Student: The target is a putative Fis-like DNA-binding protein from Pseudomonadota.

Target sequence: MAKSGGKKAPQKKQIKKSAESISHCVERALDNYFEDMDGHDPANIYELVLSQTEKPMLEVVLRQAQGNITKSAEILGINRATLRKKLKKYDLE

Starting minibinder sequence: SPERLLRAEINLMKVILYLLILLLEQMGMPGVAAEGAAKQAAAVDAFENEGMSAEETLKRLKEIADEMKEEAAKQ

Every structure and binding outcome here is a computed prediction, not a measurement.

Rate glutamate in place of the binder's Arg4, with isoleucine in place of Leu19: helps, hurts, or neutral?

Tutor: Hurts badly, the prediction says. In the binder's first helix, Arg4 forms a salt bridge with target Asp36 and a hydrogen bond to the backbone of target Glu35, while Leu19 rests against target Val26. The variant has no reliable modelled placement. Repulsion from the acidic patch is plausible, but either substitution could be responsible.

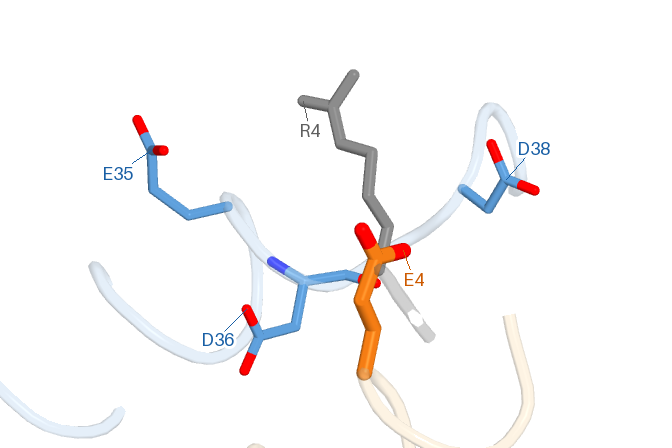
Glutamate in place of Arg4, with the old side chain gray, the new one orange, and target Glu35, Asp36 and Asp38 blue. The close-ups each come from a single predicted structure, whose polar contacts are dashed; the text goes by what most predictions agree on, which may be fewer bonds.

Student: Categorise tryptophan in place of Met13: affinity-enhancing, affinity-reducing, or affinity-neutral.

Tutor: Predicted to be strongly affinity-enhancing. Met13 has no steady partner, whereas tryptophan lies against target Gln52, its broad ring probably covering surface that methionine leaves open. Binder Ile16 also gains target Leu48, and binder Arg4 adds a salt bridge to target Asp38. This becomes the working design.

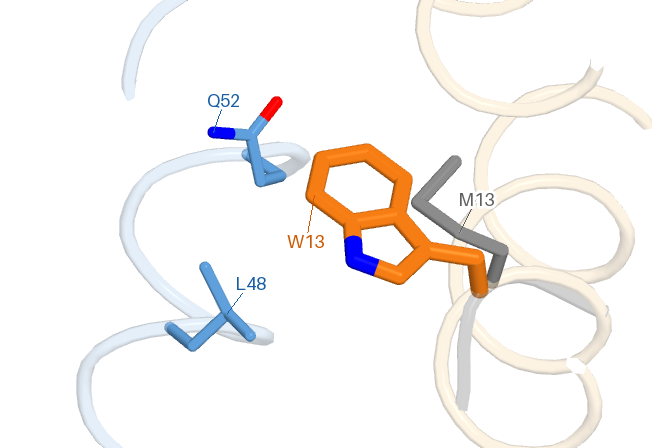
Tryptophan in place of Met13, with target Leu48 and Gln52.

Student: Does tyrosine in place of Trp13, with glutamate in place of Lys69, strengthen the binder's hold?

Tutor: No, predicted binding gets much weaker. The smaller ring meets target Leu48 instead of Gln52. In the binder's third helix, Glu69 still touches target Pro56, but loses lysine's hydrogen bond to target Gln52 and sits near target Glu59. Those like charges probably repel, though the ring change may also cost something.

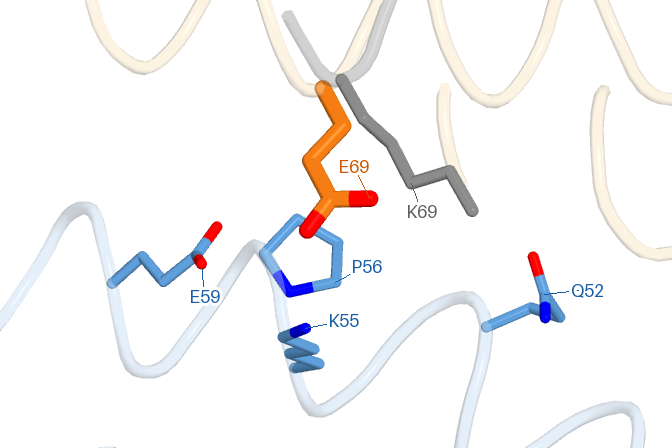
Glutamate in place of Lys69, with target Gln52, Lys55, Pro56 and Glu59.

Student: Classify the variant with glutamate in place of Met27 and valine in place of Ala72: enhancing, reducing, or neutral?

Tutor: Sharply reducing for computed affinity. Met27 lies against target Met57 and Val60, and glutamate keeps only the latter. Val72 retains the backbone hydrogen bond to target Arg63 and adds target Pro56, but binder Met29 and Ala73 lose their contacts. A charge on this greasy patch is a likely cost, although valine's share is unknown.

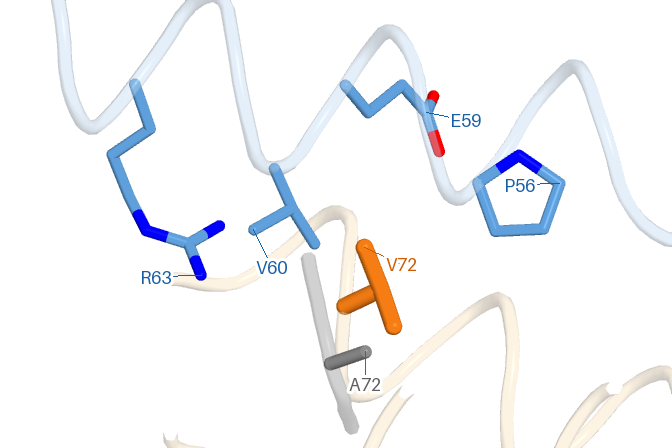
Valine in place of Ala72, with target Pro56, Glu59, Val60 and Arg63.

Student: Does glycine in place of Leu22, with leucine in place of Met27, reduce affinity?

Tutor: No, it raises predicted affinity, and both join the working design. The contacts don't explain why: Gly22 only grazes target Ile22, where leucine packs, and Leu27 keeps target Val60 but loses Met57. Since glutamate loses that contact too, its charge looks a better explanation for the previous trial.

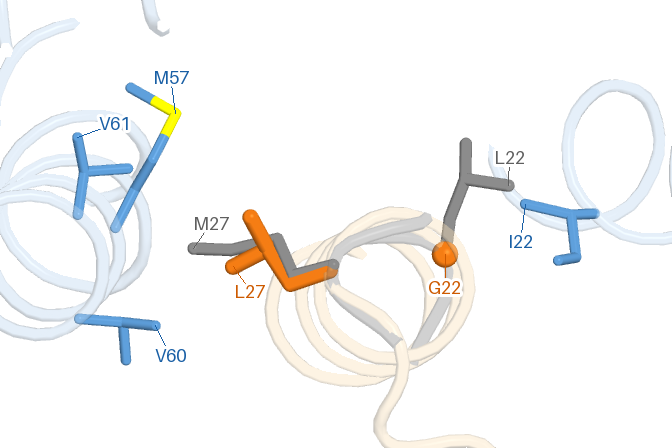
Leucine in place of Met27 and glycine in place of Leu22, with target Ile22, Met57, Val60 and Val61.

Student: Rate valine in place of Leu5: helps, hurts, or neutral?

Tutor: Neutral, as modelled. Leucine reaches target Met37 and His40, and the shorter valine only His40. That packing near the binder's end seems to matter little. Leu5 stays.

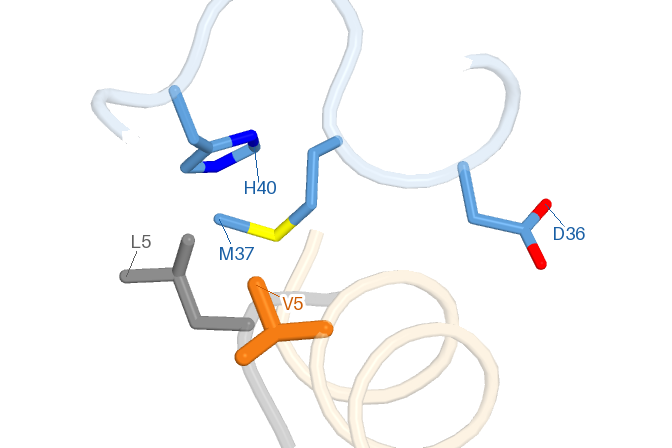
Valine in place of Leu5, with target Asp36, Met37 and His40.

Student: How would you categorise glycine in place of Leu5?

Tutor: Affinity-neutral in the prediction, so it is not kept. Steady contact with target Met37 and His40 disappears, while binder Asn11 gains a hydrogen bond to target Asp36. That may compensate, or the leucine may simply be dispensable.

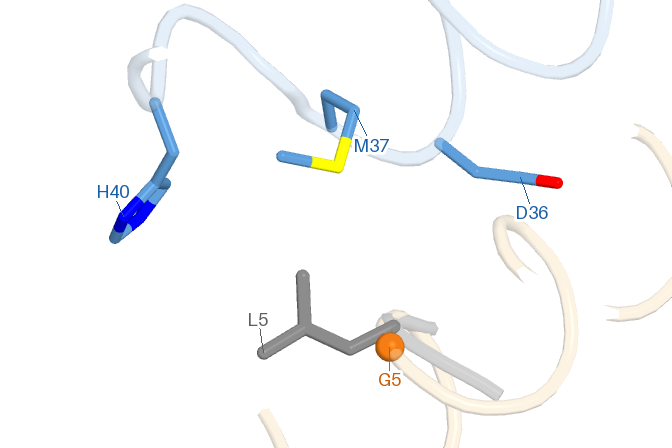
Glycine in place of Leu5, with target Asp36, Met37 and His40.

Student: Does leucine in place of Glu25 strengthen binding?

Tutor: No, expected binding stays roughly where it was. Binder Glu25 has no lasting target contact, and leucine merely brushes target Ile22, probably burying too little to matter. The working design is unchanged.

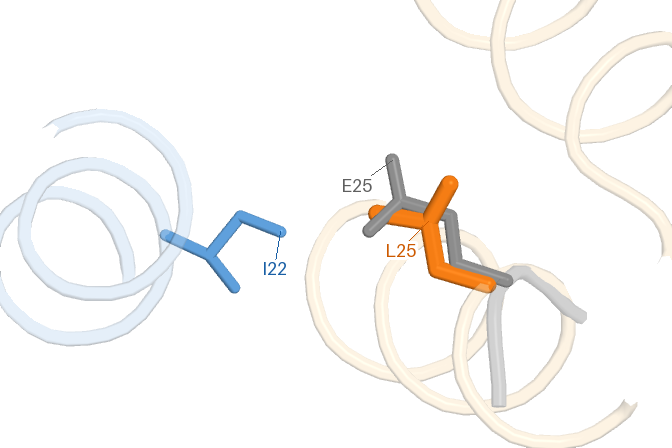
Leucine in place of Glu25, with target Ile22.

Student: Classify aspartate in place of Glu50 as enhancing, reducing, or neutral.

Tutor: Predicted neutral. The charge is preserved, and neither side chain engages the target from this binder loop. Glu50 stays.

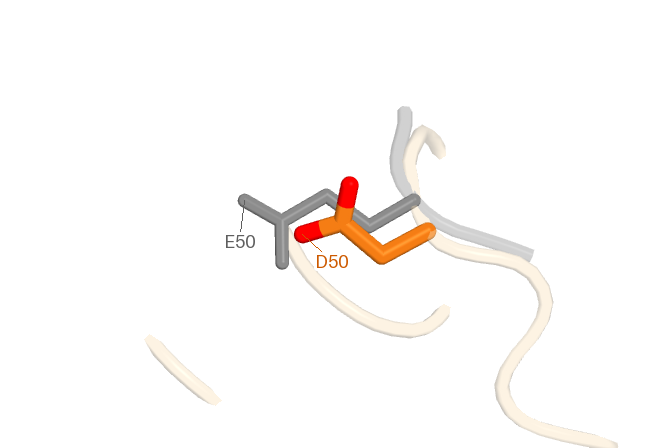
Aspartate in place of Glu50, with no target residue near enough to draw.

Student: Does lysine in place of Arg4, with threonine in place of Tyr18, reduce affinity?

Tutor: Yes, computed affinity falls steeply. Lysine gives up arginine's salt bridges to target Asp36 and Asp38 and its bond to the target backbone. Tyr18 covers target Cys25 and Val26, while threonine touches target Ile22 and Val26. Threonine is smaller and less suited to a helix, but this trial alone cannot divide the blame.

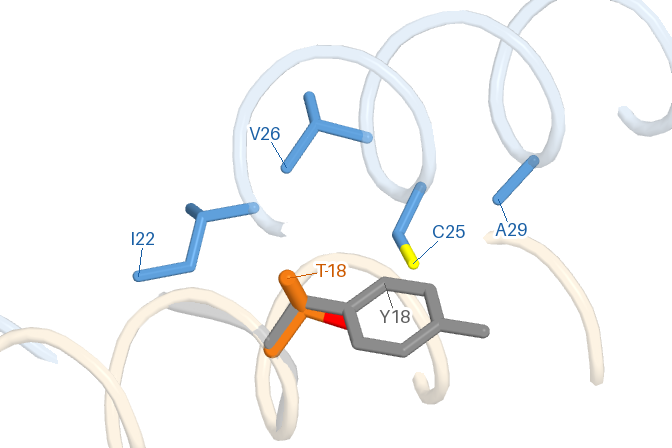
Threonine in place of Tyr18, with target Ile22, Cys25, Val26 and Ala29.

Student: Rate isoleucine in place of Asn11, with leucine in place of Lys69: helps, hurts, or neutral?

Tutor: Hurts greatly, by prediction, and the variant cannot be placed on the target with confidence. Asn11 rests against target Ala29, Asn32 and Tyr33, where branched isoleucine may fit poorly. Lys69 touches target Pro56 and forms a hydrogen bond to target Gln52, which leucine's side chain cannot make. Either substitution could account for the loss.

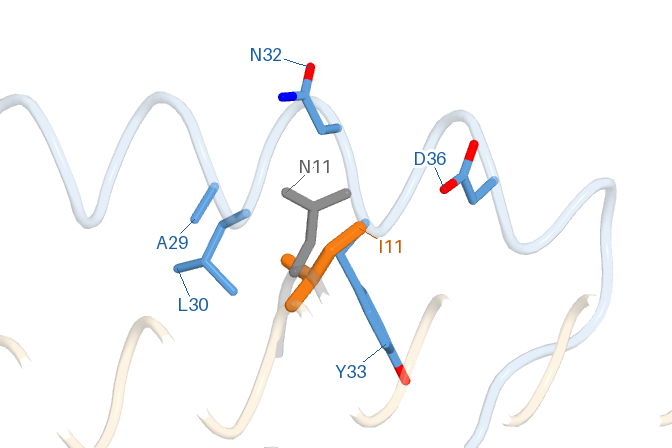
Isoleucine in place of Asn11, with target Ala29, Leu30, Asn32, Tyr33 and Asp36.

Student: Categorise glutamate in place of Leu19: enhancing, reducing, or neutral.

Tutor: Predicted to be strongly affinity-reducing. Leucine sits against target Val26, whereas glutamate finds no stable partner, and binder Arg7, Val15 and Leu20 lose contacts too. Burying a charge against a nonpolar surface is costly, which probably unsettles the helix's whole fit.

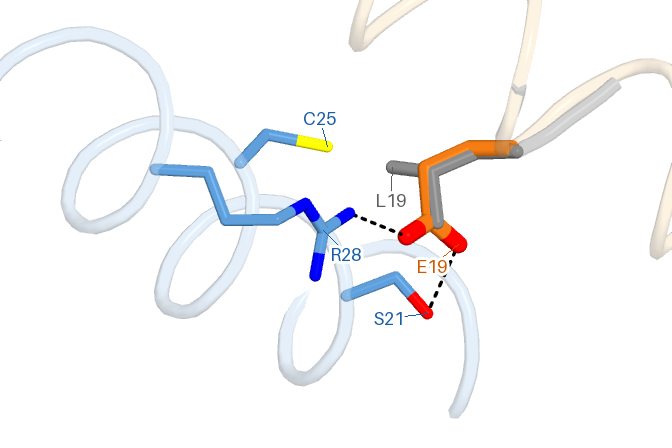
Glutamate in place of Leu19, with the old binder overlaid on the new pose, and target Ser21, Cys25 and Arg28.

Student: Does lysine in place of Arg4, on its own, strengthen the binder's hold?

Tutor: No, computed binding is about the same, and Arg4 stays. Lysine only skims target Asp36 and Asp38, yet its positive charge may be enough near these acids. This points to threonine at binder position 18 as the earlier liability, alone or in combination with lysine.

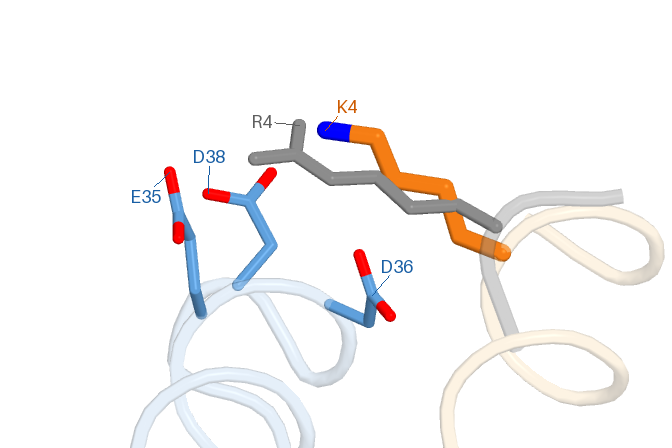
Lysine in place of Arg4, with target Glu35, Asp36 and Asp38.

Student: Classify the variant with tyrosine in place of both Asn11 and Leu24.

Tutor: Affinity-enhancing in the prediction, and both enter the working design. Tyr11 meets target Ala29, Asn32 and Tyr33 just as asparagine does, perhaps covering them more fully. Tyr24 lightly touches target Pro56 and Val60, where leucine makes no steady contact, and binder Lys69 adds a hydrogen bond to the backbone of target Gln52. Neither tyrosine can be credited separately.

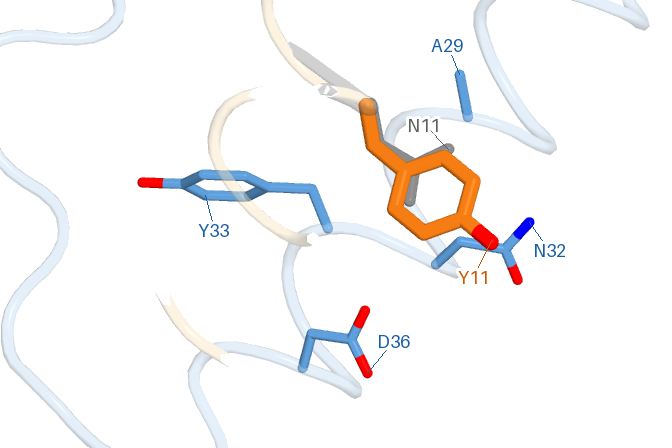
Tyrosine in place of Asn11, with target Ala29, Asn32, Tyr33 and Asp36.

Student: Does alanine in place of Arg4, with tyrosine in place of Gln75, reduce affinity?

Tutor: Yes, it reduces predicted affinity. Alanine cannot make arginine's salt bridges to target Asp36 and Asp38, and binder Leu5 loses target His40. At the binder's tail, Tyr75 turns a faint contact with target Arg63 into a backbone hydrogen bond. Since lysine is tolerated at position 4, the missing charge is a plausible cause, though not an isolated one.

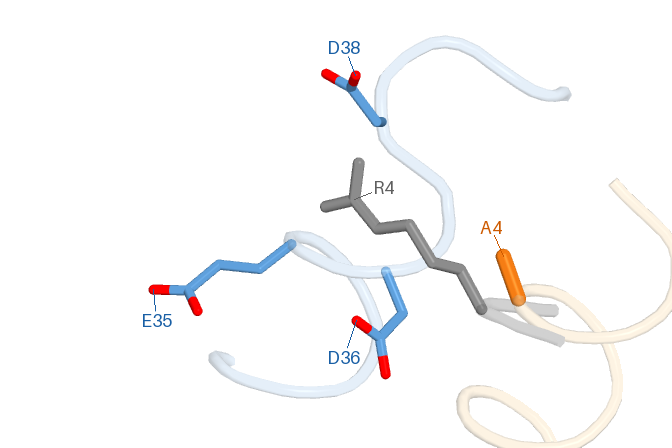
Alanine in place of Arg4, with target Glu35, Asp36 and Asp38.

Student: Rate valine in place of both Leu12 and Tyr24: helps, hurts, or neutral?

Tutor: Hurts, with a large drop predicted. Leu12 reaches target Tyr33, Ile45 and Leu48, but valine reaches only Tyr33. Val24 loses tyrosine's light touch, and binder Arg4 loses its bridge to target Asp36. Shorter reach and valine's weaker helix preference could matter at either position.

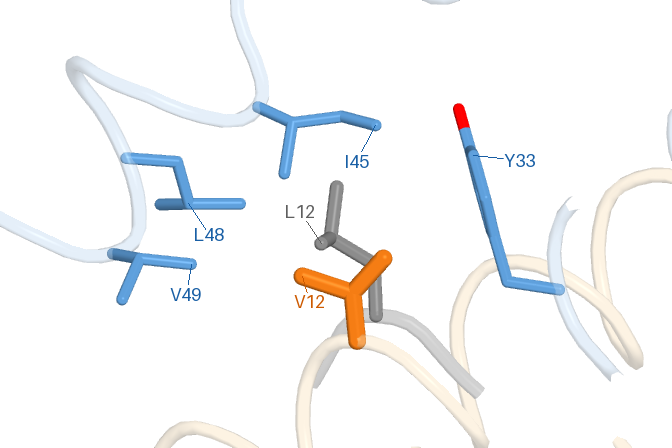
Valine in place of Leu12, with target Tyr33, Ile45, Leu48 and Val49.

Student: How would you categorise glutamine in place of Trp13, with isoleucine in place of Ala72?

Tutor: Severely affinity-reducing, as modelled. Glutamine loses the ring's contact with target Gln52, and neighbouring binder Tyr11 and Leu12 shed some packing. Ile72 keeps the backbone hydrogen bond to target Arg63. Losing tryptophan seems the likelier cause, though bulk at position 72 may contribute.

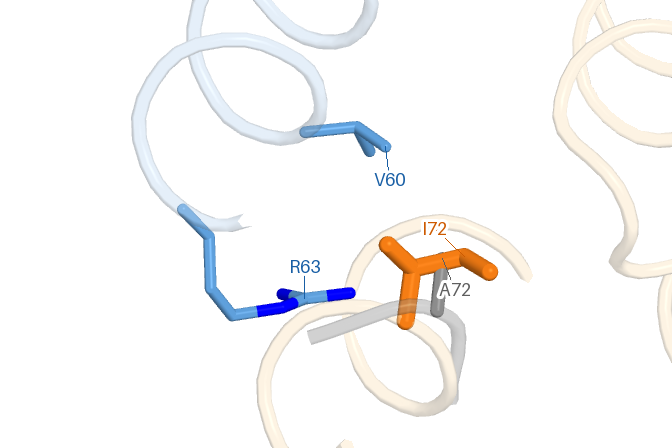
Isoleucine in place of Ala72, with target Val60 and Arg63.

Student: Which design comes out best overall?

Tutor: The working design carrying Tyr11, Trp13, Gly22, Tyr24 and Leu27. It is predicted to bind far better than the start, with a confidently modelled interface.

Final sequence: SPERLLRAEIYLWKVILYLLIGLYEQLGMPGVAAEGAAKQAAAVDAFENEGMSAEETLKRLKEIADEMKEEAAKQ

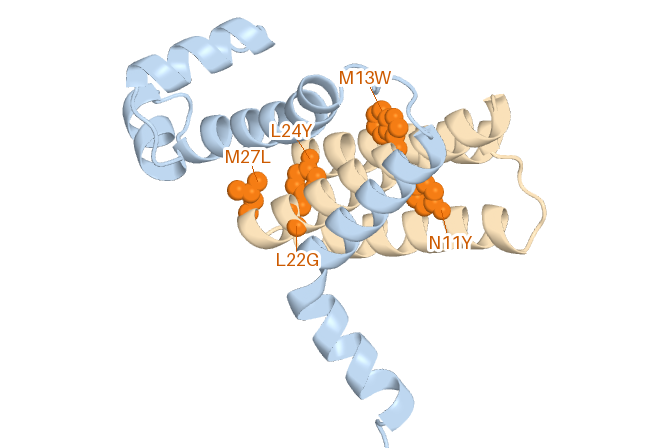
The final complex, with the target pale blue, the binder pale orange, and side chains that differ from the start as orange spheres.

Student: What does this target want from a binder?

Tutor: The predictions favor a helix with a broad nonpolar face. Binder Leu12, Val15, Ile16, Leu19, Leu20, Leu23 and Leu27 cover the target's helices, including its Val26, Tyr33, Leu48, Met57 and Val60. Aromatic rings flank that face: binder Trp13 has the clearest support, while the evidence for Tyr18, Tyr11 and Tyr24 comes from paired substitutions.

They also appear to favor a positive side chain at binder position 4, near target Asp36 and Asp38, and lysine at binder position 69, bonding to target Gln52. Binder Ala72 reaches target Arg63 through its backbone, with no sign that a larger side chain helps. Binder positions 5, 25 and 50 tolerate the substitutions tried.

The clearest thing to avoid is an acid at binder position 19. Less directly, the predictions argue against acids at 4, 27 and 69, and against smaller side chains at 12, 13 and 18.